The target was a DUF6504 domain-containing protein from Bacillota, possibly a single domain of a longer chain. Its binding site was a face of strands bordered by loops, and the binder was a 116-residue nanobody.

Target sequence: MRLVDRPISVAAPGGRPAAFTWRGRTLTVGAVLEVWADTGEWWRGEPEKIFYRLTAAGGLYELYFEPSSAGWHLYKVYD

Starting nanobody: EVQLVESGGGLVQAGGSLGLSCSASGLTSPPTIMGWYRQAPGKQREFVARIYKNGNTNYADTVKGRFTISRDNAKNTVYLQMNSLKPEDTAVYYCSSVGLDSGMYWGQGTLVTVSS

The predicted pose of the binder on its target:
């Protein structure tokens, strides 16, 4: 498991993550295994995040979406 | 097709109360999370409250103790009871849902105006 926590480009038709680009490659999402929300460090102004644990290209990943900015991040990579 | 429809918005005096509801249709299973966000003019959309399928809840600090979220899984409906309203609560309130096999969906929003 590696913590990444970097902005990424996610294709999310209808709001569902379907594909994302990482290390110059576009990975197609297979299954969303878990979804949860976290407020983070609210005292520092950190926005709420919606986390997705999902499969892509035979790997396991965690992405999150920030409703306030409509931005996506790659949070964790599991080898 | 998933649709979320909010209702219950309107004009209310400061210190008053208002109940919002949101009905979801087109879902294949109850969402993992249903919630409410709000957006005041010129501001970013902000989290208000969420409720998990198991009943666990979280609230933004600005509404804790004043707002209560609940859900009826049989009706795919989420409610927001807003008490002790302040002018700062004036915003368009958006219903949201998130599930394993569905993305994050938004309603069209319902306006709440709190006058002094």
């Amino acid at each position: 498991m590696r913590l990444v926590d970097r902005p990424i480009s996610v294709a999310a038709p209808g709001g569902r993550p379907a594909a994302f680009t990482w290390r110059g490659r576009t990975l197609t999402v297979g299954a969303v295994l878990e979804v949860w929300a976290d407020t983070g460090e609210w005292w520092r102004g950190e926005p709420e995040k919606i986390f997705y644990r999902l499969t892509a290209a035979g790997g396991l990943y965690e992405l999150y979406f920030e409703p306030s900015s409509a931005g996506w991040h790659l949070y964790k990579v599991y080898d | 097709e998933v649709q979320l429809v909010e209702s219950g918005g309107g004009l209310v005096q400061a210190g008053g109360s208002l109940g919002l509801s949101c009905s979801a249709s087109g879902l294949t299973s109850p969402p993992t999370i249903m919630g409410w966000y709000r957006q005041a003019p010129g501001k970013q959309r902000e989290f208000v409250a969420r409720i998990y399928k198991n009943g666990n809840t979280n609230y933004a600090d600005t509404v804790k103790g004043r707002f209560t979220i609940s859900r009826d899984n049989a009706k795919n409906t989420v409610y927001l009871q807003m008490n002790s309203l302040k002018p700062e609560d004036t915003a368009v309130y958006y219903c949201s849902s998130v599930g394993l096999d569905s993305g994050m969906y938004w309603g069209q929003g319902t306006l709440v105006t709190v006058s002094s």

Residues were numbered sequentially along each chain, without an antibody numbering scheme. The target's strands presented hydrophobic side chains, including Val35, Trp36, Ile50, Tyr52 and Phe65, with Glu48 and Pro67 in adjoining loops. The starting binder engaged this surface through all three CDR loops and its framework. All structures and binding effects described here were computed and would need to be confirmed by experiment.

Introducing L100I into the binder's CDR3 left its predicted affinity about the same. Leu100 had packed against target Glu34 and Val35, whereas isoleucine lay against Val32, Leu33 and Glu34. The two equally sized hydrophobic residues appeared interchangeable, and the starting design remained the running best.

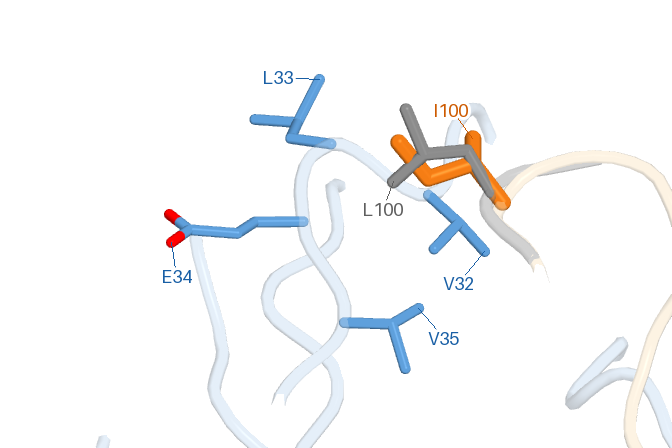
L100I beside target Val32, Leu33, Glu34 and Val35, with the old side chain in gray, the new one in orange and target residues in blue. Throughout, dashed lines are the polar contacts of just the one model drawn; the text goes by what most predictions agree on, which may be fewer bonds.

For the V98E/G103L mutant, computed affinity was far lower than for the running best, and no reliable complex emerged. Binder Val98 had rested on target Val35, Ile50 and Tyr52, while Gly103 grazed the Gly14–Arg16 loop. Burying a carboxylate among hydrophobic residues may have been costly, as may crowding that loop with leucine.

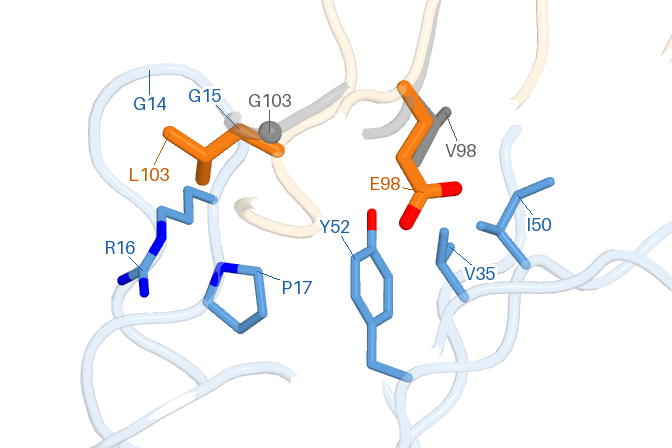
V98E and G103L laid onto the earlier design's pose, near target Gly14–Pro17, Val35, Ile50 and Tyr52.

Against this target, N58A with M104F made for a better predicted binder, which became the running best. Binder position 58, in CDR2, had no consistent contact before or after. In CDR3, Phe104 kept methionine's packing on target Ile50, Phe65 and Pro67 and added a main-chain hydrogen bond with Gly15, although binder Phe47 lost contact with target Thr39. A rigid ring plausibly suited this hydrophobic patch, but neither substitution was tested alone.

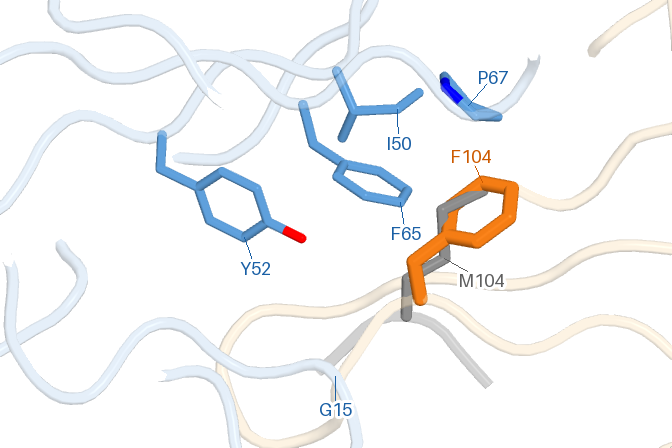
M104F with target Gly15, Ile50, Tyr52, Phe65 and Pro67.

The I33D mutant was expected to bind far more weakly than the running best. Ile33, in the binder's CDR1, had packed on target Trp36 and Ala37, and with aspartate the complex could not be placed with confidence. A short, charged side chain probably shed water at a cost without replacing that nonpolar contact.

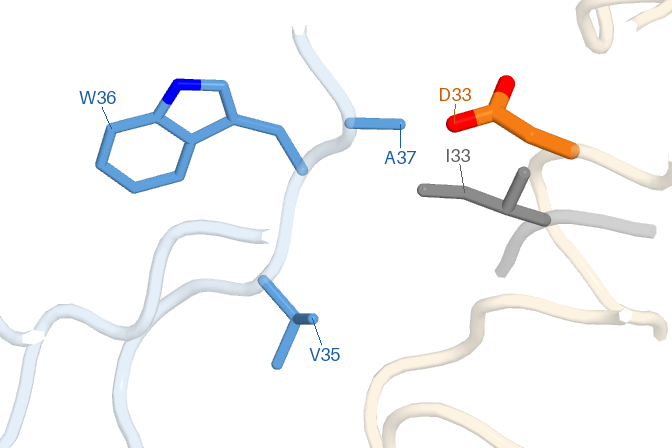
I33D beside target Val35, Trp36 and Ala37.

With T32Q, modelled binding was essentially unaffected, and the running best was retained. Binder Thr32 had only brushed target Val35, and glutamine made no lasting contact, suggesting that this CDR1 side chain contributed little directly.

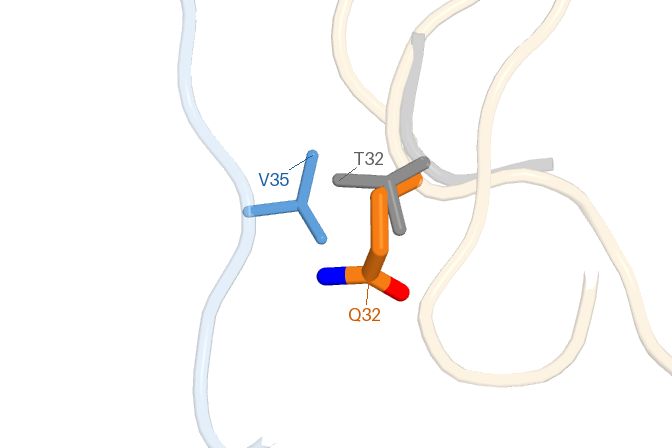
T32Q near target Val35.

Introducing T32I and G103S together sharply decreased predicted affinity and left the binding orientation uncertain. Binder Thr32 and Gly103 had made only marginal contacts, with target Val35 and Gly14–Arg16 respectively. Both Gly103 replacements fared badly, so CDR3 may have needed glycine's flexibility or small size, though each came with a second substitution.

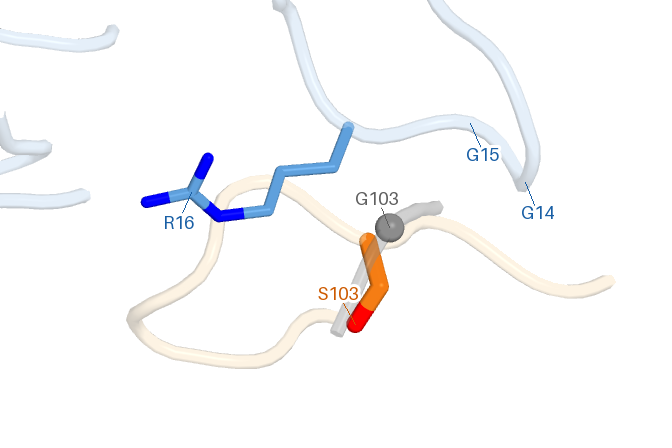
G103S laid onto the earlier design's pose, near target Gly14, Gly15 and Arg16.

Computed affinity for R50M/G99W was far below that of the running best, with no dependable pose. Arg50, in the binder's CDR2, had packed on target Ala37 and Glu48, hydrogen-bonded to the Ala37 backbone and formed a salt bridge with Glu48. Methionine could supply neither polar interaction, and tryptophan may also have been too bulky where Gly99 had skimmed target Val35.

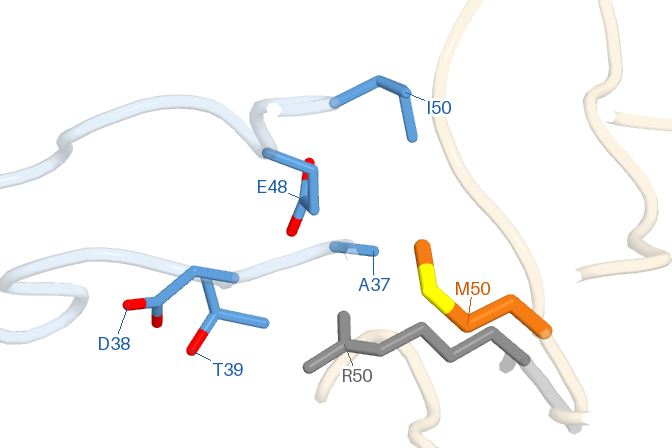
R50M with target Ala37, Asp38, Thr39, Glu48 and Ile50.

Y105T made for a better predicted binder and was carried forward as the running best. Binder Tyr105 had hydrogen-bonded to the backbone of target Gly14, which threonine scarcely reached, and binder Leu100 also lost its packing on target Val35. These losses did not explain the gain, although a smaller residue may have let CDR3 settle differently.

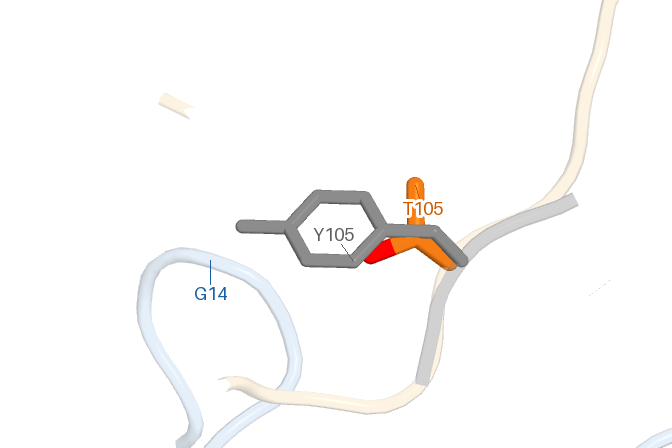
Y105T near target Gly14.

In this new background, L100I was expected to bind about as tightly as the running best and was not kept. Both binder residues hydrogen-bonded through their backbone to target Arg16 and packed on Glu34. Isoleucine exchanged contact with target Val32 for Leu33, apparently an even trade.

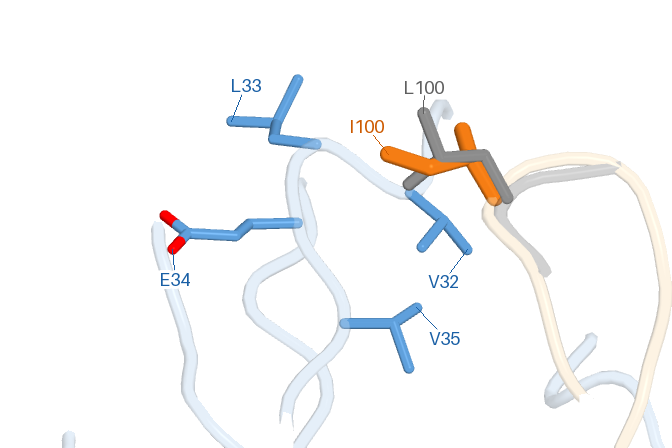
L100I with target Val32, Leu33, Glu34 and Val35.

Modelled binding was diminished by Y52F in CDR2. Binder Tyr52 had packed on target Trp36 and hydrogen-bonded to the Ala37 backbone. Phenylalanine packed on both but lacked the hydroxyl, suggesting that a ring at this site was better accommodated when it could satisfy the nearby backbone.

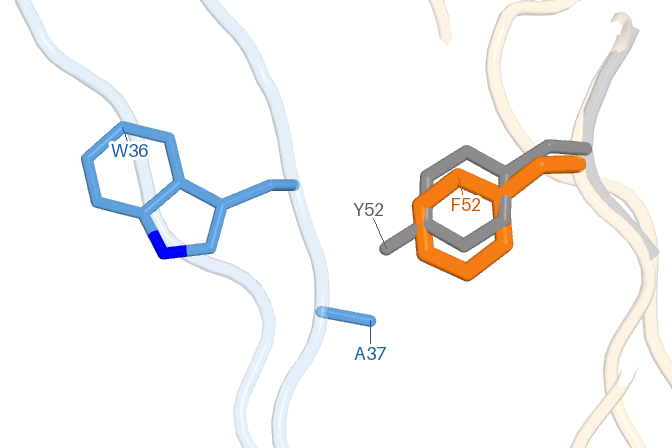
Y52F beside target Trp36 and Ala37.

Introducing Y52V, N54G and D101S increased predicted affinity, and this mutant became the running best. Binder Val52 gave up tyrosine's contacts with target Trp36 and Ala37, so that hydrogen bond was not essential. Position 54 stayed clear of the target, and position 101 still only grazed target Arg16.

Elsewhere, binder Ile33 gained packing on target Ile50, and framework Gln44 packed on target Ser68 and hydrogen-bonded to its backbone. Binder Tyr37 lost its hydrogen bond to target Glu48, and Val98 its contact with target Ile50. The nanobody seemed to have reseated slightly, but no single substitution could be credited.

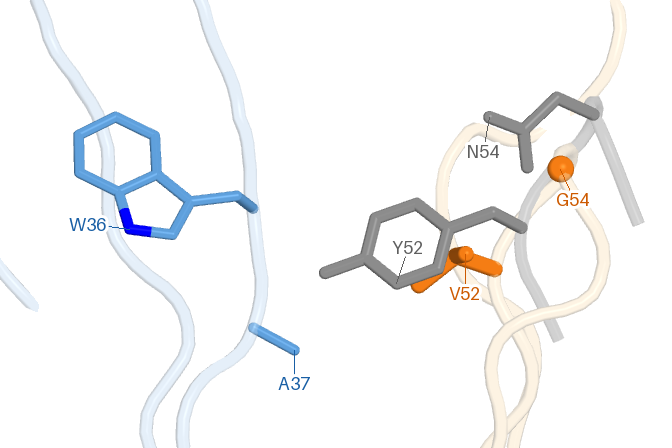
Y52V and N54G, with target Trp36 and Ala37.

For T32I/S101D/F104M, computed affinity was far lower than for the running best. The substituted positions kept their contacts, including those of binder residue 104 with target Gly15, Ile50, Phe65 and Pro67. Binder Val98 regained target Ile50, but Gln44 and Arg45 lost their hydrogen bonds to target Ser68. The decline was consistent with a preference for Phe104 or Ser101, though Ile32 could also have contributed.

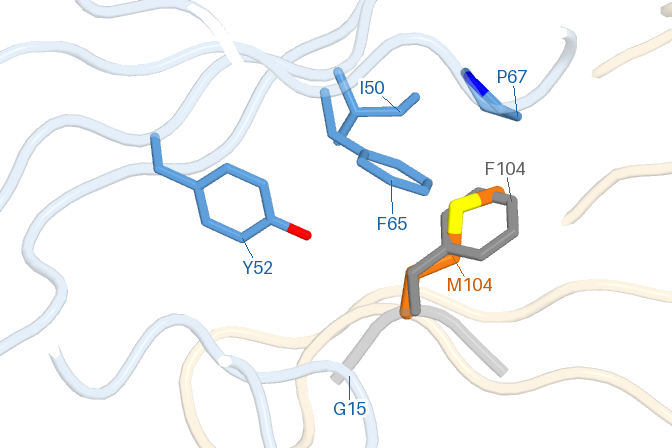
F104M with target Gly15, Ile50, Tyr52, Phe65 and Pro67.

Combining I33M, L100V and S101Y made for a far worse predicted binder. Binder Met33 preserved packing on target Trp36, Ala37 and Ile50, and Tyr101 remained at the fringe of Arg16. Val100 still touched target Val32 and Glu34 but lost the backbone hydrogen bond to Arg16. Binder Val98 again reached target Ile50 while Gln44 left Ser68, suggesting a less favorable seating.

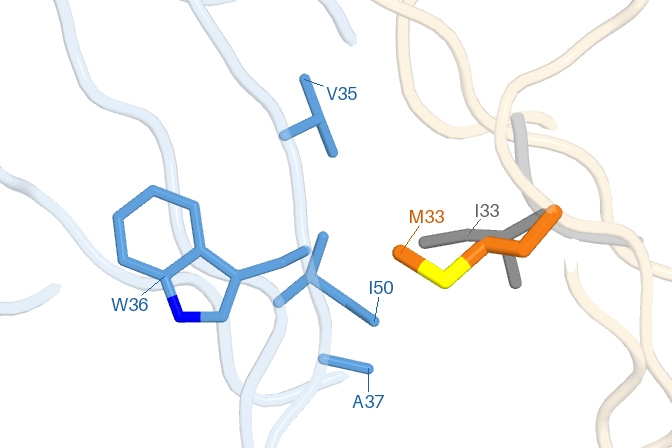
I33M beside target Val35, Trp36, Ala37 and Ile50.

The T32A/R50I/S101L mutant was expected to bind far more weakly than the running best and gave no credible complex. Binder Thr32 and Ser101 had been peripheral, whereas Arg50 had packed on target Ala37 and paired with Glu48. Isoleucine could not balance that negative charge, a plausible cause although not an isolated one.

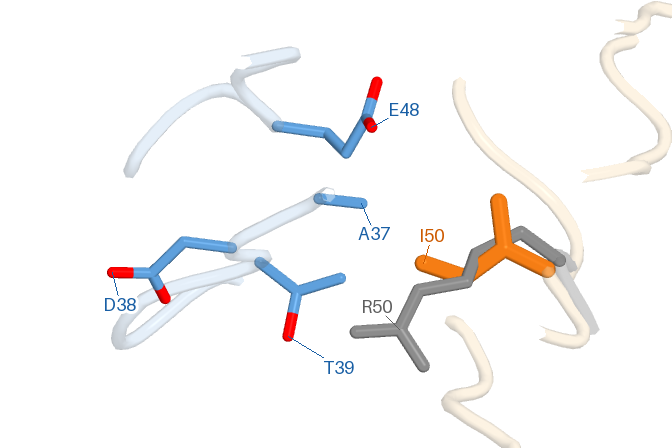
R50I with target Ala37, Asp38, Thr39 and Glu48.

When L100I was examined in the current running best, modelled binding was again about the same, and leucine was retained. Binder Ile100 kept the packing on target Val32 and Glu34 but lacked the backbone hydrogen bond to Arg16, which therefore appeared dispensable.

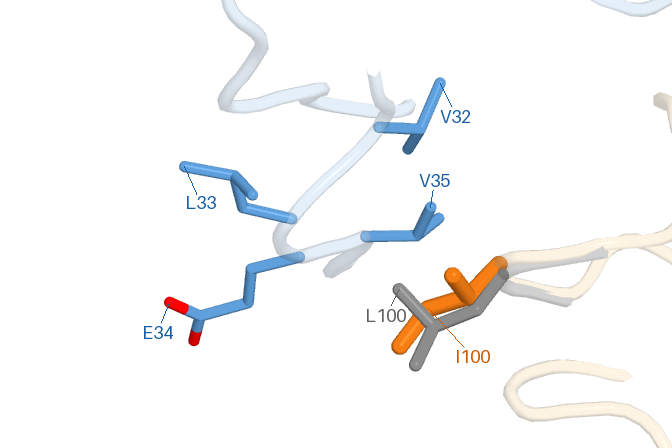
L100I against target Val32, Leu33, Glu34 and Val35.

Introducing R50W, G99A and S102I greatly decreased predicted affinity, and no pose was well supported. Tryptophan put a large neutral ring where binder Arg50 had paired with target Glu48. The other substitutions enlarged CDR3 residues that had only just reached target Val35 and Arg16, so both lost charge and crowding were possible causes.

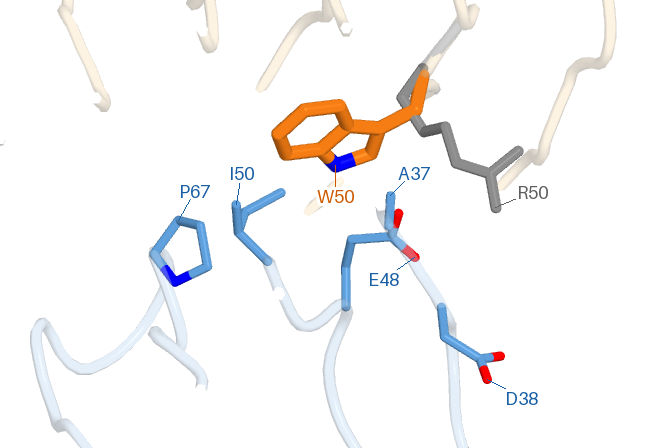
R50W laid onto the earlier design's pose, near target Ala37, Asp38, Glu48, Ile50 and Pro67.

Computed affinity for T32S/R50K/S101G was far below that of the running best, and its placement was unresolved. Lysine preserved the charge with which binder Arg50 had met target Glu48, but not its reach or flat guanidinium group. Charge alone may have been insufficient, although the peripheral substitutions could also have loosened their loops.

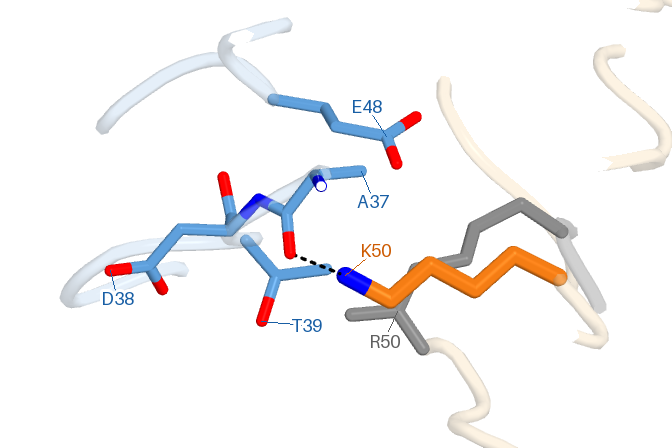
R50K with target Ala37, Asp38, Thr39 and Glu48.

R50K with S101I also made for a far worse predicted binder. Here binder Lys50 kept the Glu48 salt bridge and Ala37 packing and added a hydrogen bond to the target's Ala37 backbone, while Ile101 bonded through its backbone to target Arg16. However, binder Gln44 lost target Ser68, and Val98 replaced Ile33 against target Ile50. The new hydrogen bonds apparently did not compensate for the altered fit.

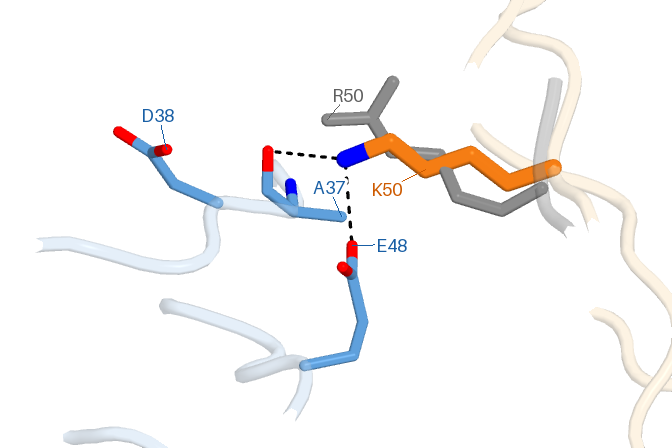
R50K beside target Ala37, Asp38 and Glu48.

The R50K/G99A/L100G mutant was expected to bind far more weakly than the running best and yielded no trustworthy pose. Besides replacing the arginine facing target Glu48, it added a methyl group near target Val35 and removed the leucine side chain that had covered Val32 and Glu34. Any of these could have contributed.

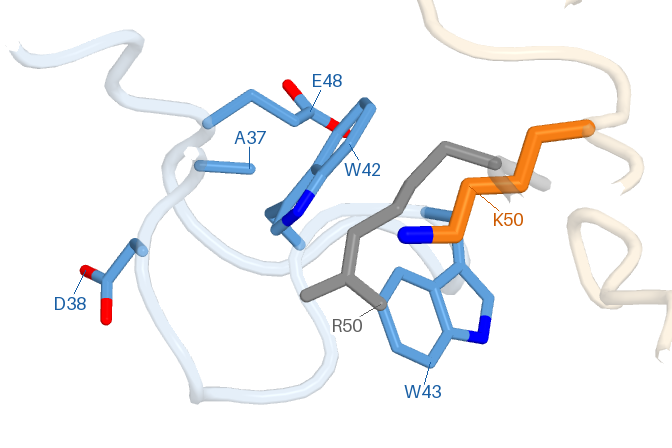
R50K with target Ala37, Asp38, Trp42, Trp43 and Glu48.

The best design overall carried Y52V, N54G, N58A, D101S, M104F and Y105T. It was predicted to bind far better than the starting nanobody, with moderate confidence in its modelled interface.

Final nanobody: EVQLVESGGGLVQAGGSLGLSCSASGLTSPPTIMGWYRQAPGKQREFVARIVKGGNTAYADTVKGRFTISRDNAKNTVYLQMNSLKPEDTAVYYCSSVGLSSGFTWGQGTLVTVSS

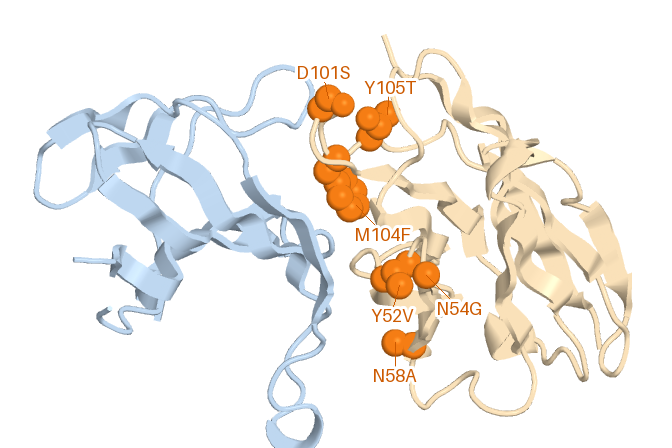
The whole final complex, with the target in pale blue, the binder in pale orange and side chains that differ from the start as orange spheres.

Taken together, the predictions favored hydrophobic cover for the target's strands: binder Ile33 on target Trp36, Ala37 and Ile50, Val98 on Val35 and Tyr52, and Phe104 on Ile50, Phe65 and Pro67. Leucine or isoleucine served at binder position 100, against target Val32 and Glu34, and threonine was preferred to tyrosine at 105. Arginine was favored at binder position 50, opposite target Glu48; every mutant replacing it, even with lysine, fared far worse, though all carried other substitutions.

The framework completed the interface, with binder Tyr37 and Trp106 on target Pro67, Phe47 on Glu48, and Gln44 and Arg45 hydrogen-bonded to Ser68. The predictions argued against aspartate at binder position 33 and against phenylalanine in place of Tyr52. Less directly, they disfavored a charge at 98, enlargement of Gly99 or Gly103, and changes that drew the framework away from target Ser68.